Q: The target is the lysozyme inhibitor LprI N-terminal domain-containing protein from Kingella denitrificans.

Target sequence: MKKYFISMMLLPALAMADGGELARCEQTFRDNMDIMAFPMYCTQNPTTPAQDAALQRHLEALNRCEAFAKRLPQTQYNQMMARLDAYVKPAALKVRALSDRPQEFQQYCTEQLGKAARLLQKY

Starting minibinder sequence: RRRRPFFRFFRALRKNSSSLRFIFKLFLRAAIREIRAKAKEKKDGDEEESEKIEEELQRYAKKFDEANDASEMFDIVQELFVKYLLPDDD

A: Every structure here, and every gain, loss or lack of change, is computed rather than measured.

Q: What do Pro5→Phe, Phe6→Ser and Phe10→Leu do to the starting binder, our first template?

A: The modelled interaction gets weaker. Binder Phe6 rests against target Gln44, which the small serine hardly reaches. Position 5 makes only glancing contact before and after, and position 10 has no steady partner.

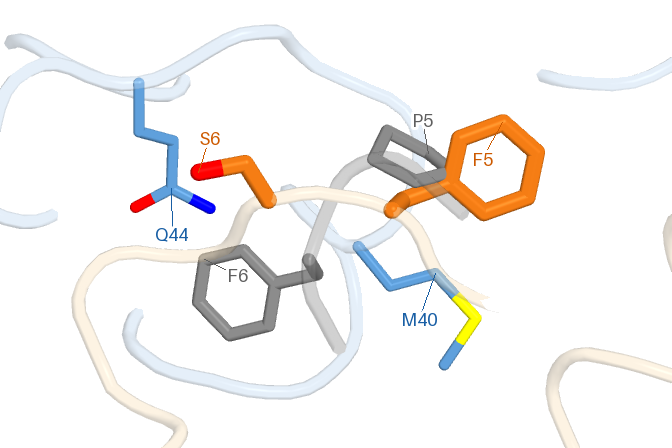
Phe6→Ser and Pro5→Phe near target Met40 and Gln44, with old side chains gray, new ones orange and target residues blue. In every panel, a dashed line is a polar contact in that particular model; the discussion ignores those that don't recur across predictions.

Q: And Pro5→Phe and Phe10→Leu with Arg3→Asn?

A: Predicted affinity is about unchanged, so the template stays. The new Phe5 lies against target Gln44 and Thr47, while Asn3 only grazes the target. This design keeps Phe6, suggesting that the serine causes the previous loss.

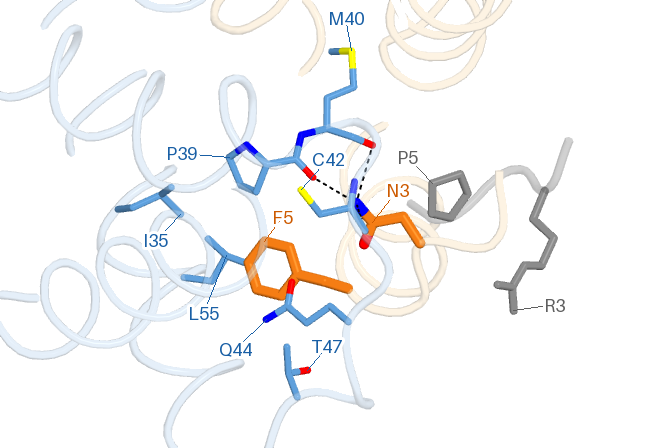
Pro5→Phe and Arg3→Asn near target Gln44 and Thr47.

Q: What about Phe6→Leu, Leu13→Glu and Ala30→Arg?

A: The calculation strongly disfavors them. Arg30 gains a salt bridge to target Asp85, but Leu6 loosens the contact with target Gln44, and Glu13 gives up target Leu59. A charged side chain probably suits that nonpolar neighbor poorly.

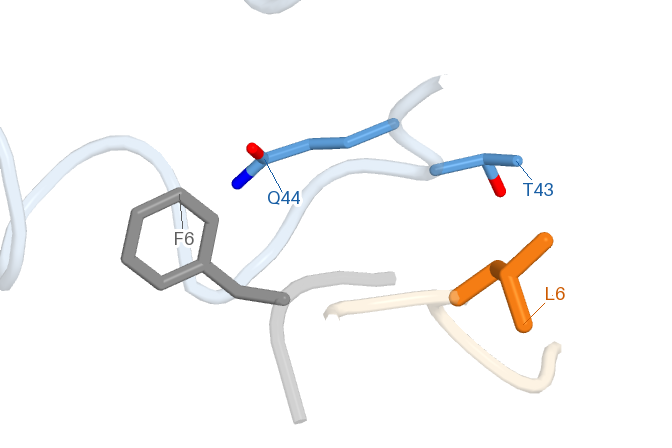
Phe6→Leu beside target Thr43 and Gln44.

Q: How do Leu13→Asp, Ala30→Ile and Arg33→Ala fare?

A: Predicted affinity is far lower, and the binder has no reliable placement. In the template, Leu13 touches target Leu59, and Arg33 lies against target Lys89 despite their like charges. An acid at 13 is again a suspect, though there are no new contacts to inspect.

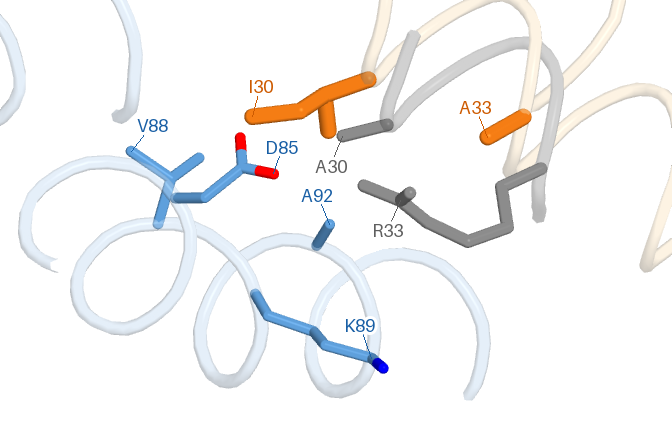
Ala30→Ile and Arg33→Ala near target Asp85, Val88, Lys89 and Ala92.

Q: What happens with Arg3→Leu, Phe10→Gln and Ser19→Tyr?

A: They are predicted to diminish binding sharply. Tyr19 trades serine's hydrogen bond to target Asn63 for contacts with target Phe29, Asn32, Leu62 and Glu66, including new hydrogen bonds. Positions 3 and 10 remain peripheral, so the contacts don't explain the loss.

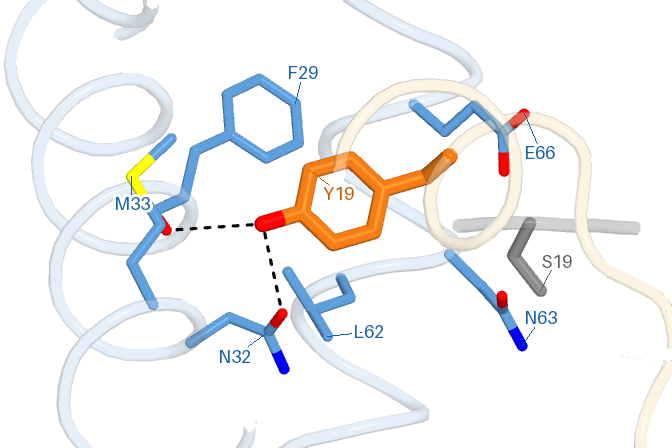
Ser19→Tyr among target Phe29, Asn32, Leu62, Asn63 and Glu66.

Q: And Pro5→Asn, Asn16→His and Phe27→Val?

A: The modelled interaction gets stronger, and this design becomes the template. Asn5 hydrogen-bonds to the backbone of target Gln44, using a donor that proline lacks. His16 turns a glancing contact into a hydrogen bond to the backbone of target Leu59 and packing against Leu59 and Glu60. Val27 surrenders most of phenylalanine's nonpolar contact, so the other two may be compensating.

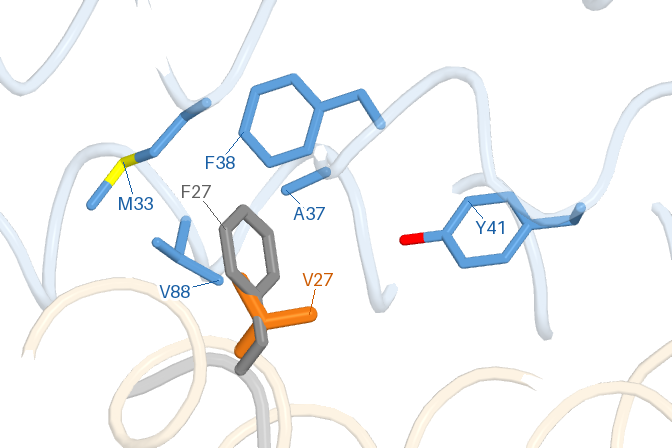
Phe27→Val facing target Met33, Ala37, Phe38, Tyr41 and Val88.

Q: From this template, what do His16→Lys, Leu26→Asn and Phe74→Val do?

A: The calculation disfavors them heavily. Lys16 loses histidine's contacts, and Val74 hardly reaches target Met40. Leu26 sits against target Met33, Met81, Leu84 and Asp85, a mostly oily patch that polar asparagine only skims. Any of these losses could matter.

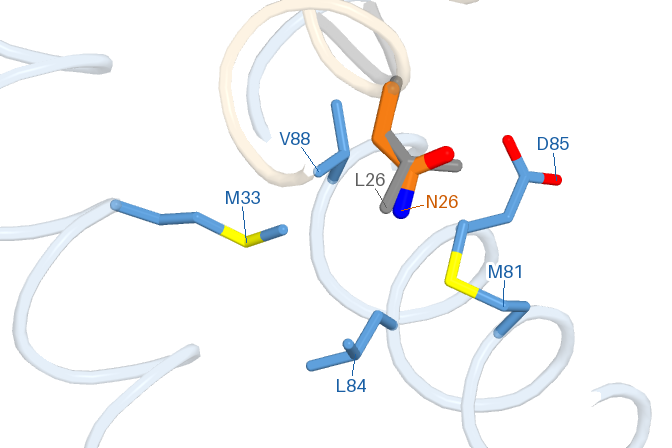
Leu26→Asn beside target Met33, Met81, Leu84 and Asp85.

Q: How about Leu26→Glu, Lys38→Glu and Phe81→Leu?

A: Predicted affinity drops steeply, with no dependable docking. Glu26 would bring negative charge to that oily patch, next to target Asp85. The design also removes Lys38, which hydrogen-bonds to target Ser99, and the Phe81 ring covering target Met40, Tyr41 and Val95.

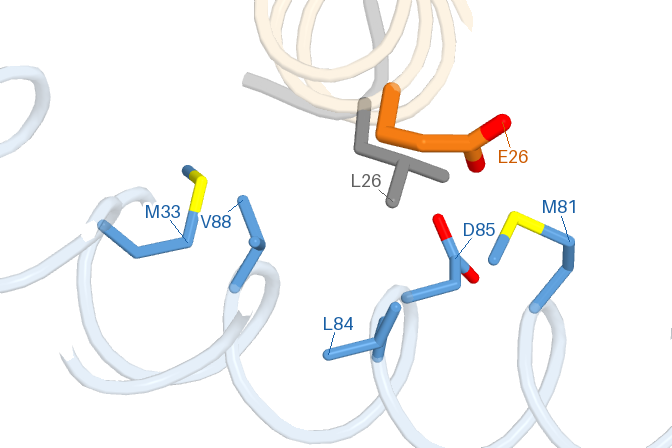
Leu26→Glu near target Met33, Met81, Leu84 and Asp85.

Q: What comes of Asn5→His, Glu34→Tyr and Pro87→Trp?

A: The modelled interaction is much weaker and the binder's position uncertain. Tyrosine cannot reproduce Glu34's salt bridge to target Arg96. Asn5's hydrogen bond and Pro87's fit against target Ser99, Pro102 and Phe105 are also at risk.

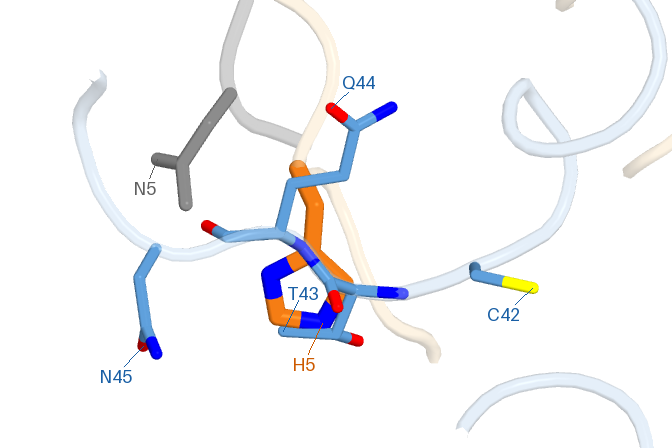
Asn5→His near target Cys42, Thr43, Gln44 and Asn45.

Q: And Arg3→Ser, Ser19→Phe and Asp88→Ile?

A: These are predicted to diminish binding greatly. Phe19 reaches target Phe29 but loses serine's side-chain hydrogen bond to target Glu66, and nearby binder His16 loses its bond too. With positions 3 and 88 making little contact, the ring may be too bulky here.

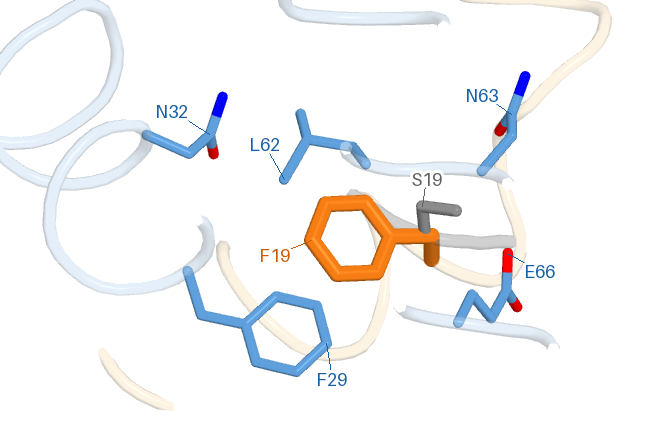
Ser19→Phe beside target Phe29, Leu62 and Glu66.

Q: What about Arg4→Thr, Ser19→Asn and Arg33→His?

A: The calculation is essentially indifferent, and the template stays. Asn19 only brushes target Glu66, His33 replaces a salt bridge to target Asp85 with a hydrogen bond, and Thr4 remains peripheral. The binder shifts, bringing its Asn5 and Phe6 against target Met40, which may offset the losses.

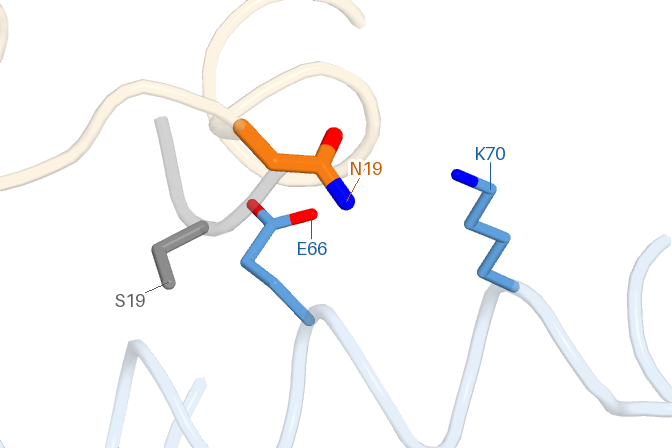
Ser19→Asn near target Glu66 and Lys70.

Q: How do Asn5→Thr, Ile23→Phe and Pro87→Ala fare?

A: Predicted affinity is much lower. Thr5 loses the hydrogen bond to target Gln44, and Ala87 loses proline's contacts. Phe23 meets the same target residues as isoleucine, Phe29, Asn32, Met33 and Leu62, so its extra bulk finds no new partner.

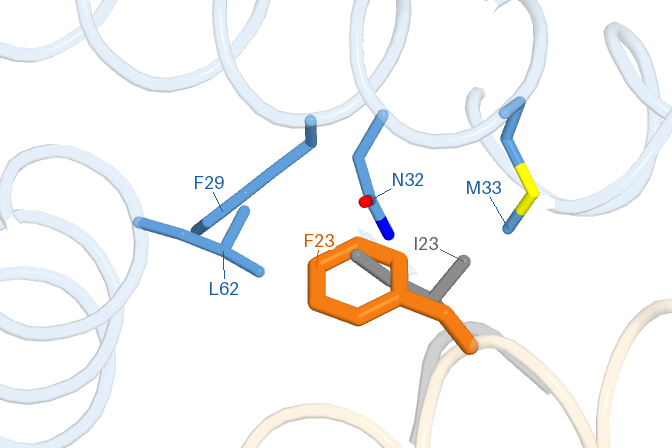
Ile23→Phe among target Phe29, Asn32, Met33 and Leu62.

Q: What do Phe9→Met, Phe22→Tyr and Glu34→Arg do?

A: They are strongly disfavored by the calculation, which yields no trustworthy arrangement. Arg34 would face target Arg96, turning attraction into likely repulsion. Tyr22 would add a hydroxyl near nonpolar target Phe29 and Met81, and Met9 removes the ring lying against target Asp52.

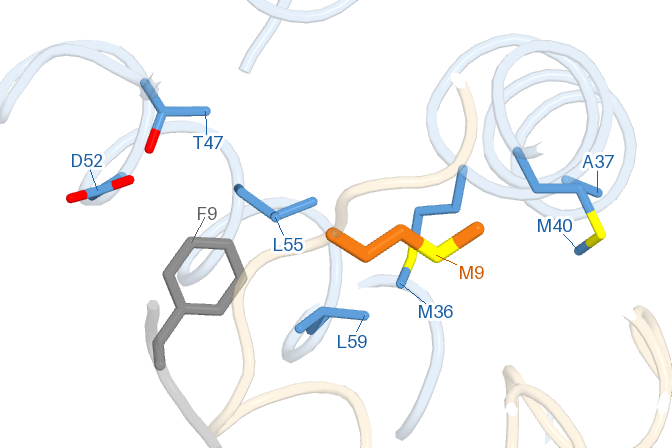
Phe9→Met near target Asp52, Leu55 and Leu59.

Q: And Phe9→Met with Ser19→Lys and Phe24→Gln?

A: The modelled interaction weakens greatly. Lys19 forms a salt bridge with target Glu66 and a hydrogen bond with Asn63, but the binder shifts. Met9 leaves target Asp52 and Gln24 leaves target Ala37. The new polar links apparently cannot make up for the lost rings.

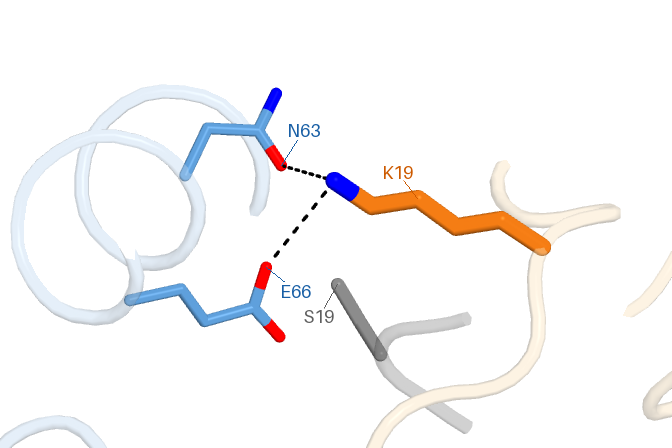
Ser19→Lys beside target Asn63 and Glu66.

Q: What happens with Phe9→Leu, Gln78→Leu and Phe81→Arg?

A: Predicted affinity is far lower, with no convincing bound position. Leucine cannot make Gln78's hydrogen bond to the backbone of target Met40, and Arg81 would put charge against target Met40, Tyr41 and Val95. Position 9 again loses its ring, though never in isolation.

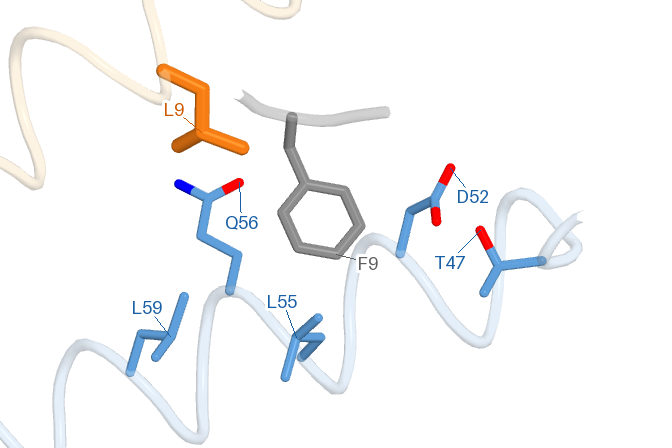
Phe9→Leu near target Asp52, Leu55, Gln56 and Leu59.

Q: How about Arg4→Asn, Ala12→Ile and Val27→Phe?

A: The calculation favors them, making this the template. Alanine hardly reaches the target, whereas Ile12 lies against its Asp52, Leu55 and Gln56. The restored Phe27 covers target Met33, Met36, Ala37, Met40, Tyr41 and Val88. Asn4 has no steady partner, so fuller nonpolar packing is the likely reason, even though binder His16 loses its hydrogen bond.

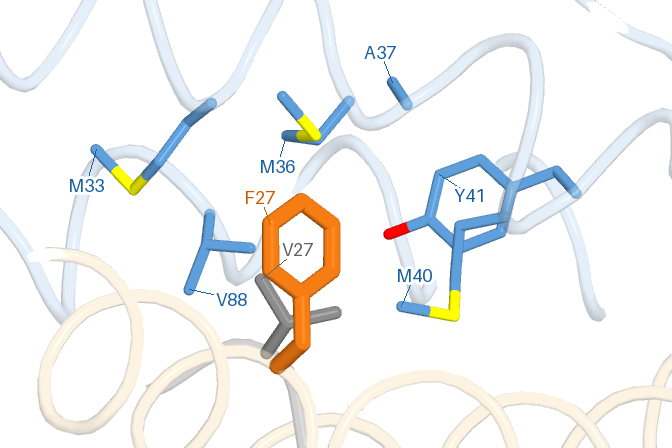
Val27→Phe among target Met33, Met36, Ala37, Met40, Tyr41 and Val88.

Q: From there, what do Asn5→Tyr, His16→Tyr and Asp65→Glu do?

A: They are predicted to diminish binding substantially. Tyr16 keeps histidine's neighbors, target Leu59, Glu60 and Asn63, and position 65 stays out of contact. Tyr5 exchanges a backbone hydrogen bond with target Asn45 for a bond to Gln44, while binder Phe6 and Arg8 lose contacts. Disturbing this end of the helix may be the cost.

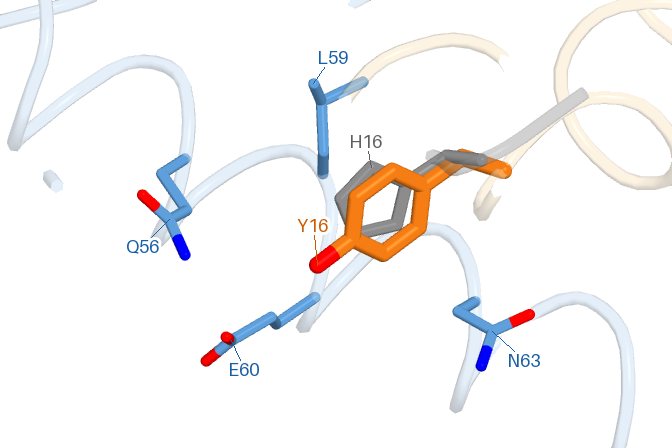
His16→Tyr beside target Leu59, Glu60 and Asn63.

Q: And Ile12→Arg, Phe81→Met and Pro87→Leu?

A: The modelled interaction gets much weaker. Arg12 loses isoleucine's contacts without pairing with target Asp52. Met81 keeps target Tyr41 but releases Met40 and Ala92, and Leu87 leaves target Ser99 and Phe105. The binder shifts, plausibly because several anchors loosen together.

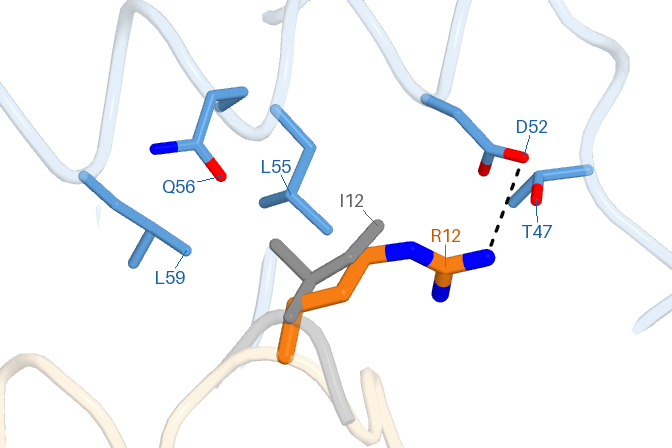
Ile12→Arg near target Asp52, Leu55 and Gln56.

Q: What about Phe6→Val, Ala30→Thr and Phe74→Val?

A: Predicted affinity falls sharply. Val6 touches target Met40 and Tyr41 in place of Pro39, Thr43, Gln44 and Asn45, and Val74 loses target Pro39 and Met40. Thr30 keeps alanine's contact with target Val88, so the missing rings are the likelier cause.

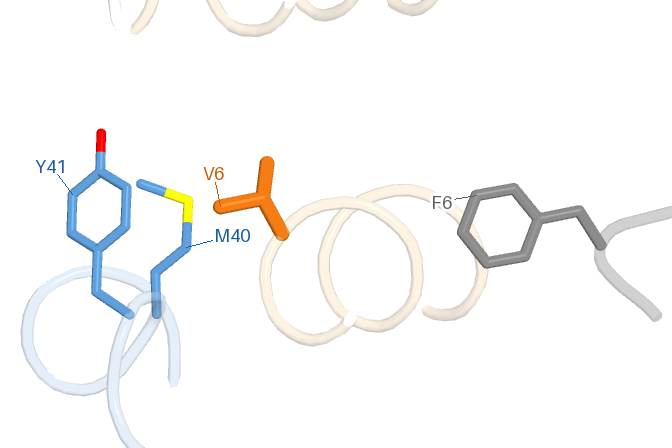
Phe6→Val beside target Met40 and Tyr41.

Q: Which design is best overall?

A: The one made by Arg4→Asn, Ala12→Ile and Val27→Phe. Its predicted affinity is far higher than the start's, and its interface is modelled with confidence. It carries Arg4→Asn, Pro5→Asn, Ala12→Ile and Asn16→His, with the original phenylalanine back at 27.

Its sequence: RRRNNFFRFFRILRKHSSSLRFIFKLFLRAAIREIRAKAKEKKDGDEEESEKIEEELQRYAKKFDEANDASEMFDIVQELFVKYLLPDDD

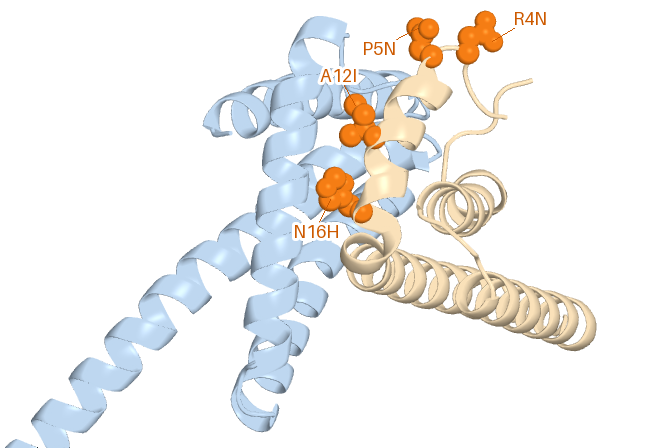
The whole final complex, with the target pale blue, the binder pale orange and side chains that differ from the start as orange spheres.

Q: What does this target want from a binder?

A: The predictions favor broad nonpolar coverage, although grouped substitutions make each position's share an inference. On the binder's first helix, Phe6, Phe9, Phe24 and Phe27 cover the target stretch from Met33 to Pro46, joined around Met40 by Phe74 and Phe81 from the third helix. Binder Ile12 and Leu13 add aliphatic packing, while Phe22, Ile23 and Leu26 cover the patch formed by target Phe29, Met33, Met81 and Leu84. Binder Pro87 rests against target Phe105.

Among polar binder residues, the calculation favors Asn5 by the target loop at Asn45, His16 by target Leu59, and serine or asparagine at 19 near target Glu66. Binder Glu34 pairs with target Arg96, and Gln78 bonds to the target's backbone.

Designs are disfavored when they shrink the rings at binder positions 6, 9, 74 or 81, put charge at 12, 13 or 81, make 26 polar, place a large side chain at 19, or replace Glu34 or Pro87. An added salt bridge does not rescue predicted binding when packing is lost alongside it.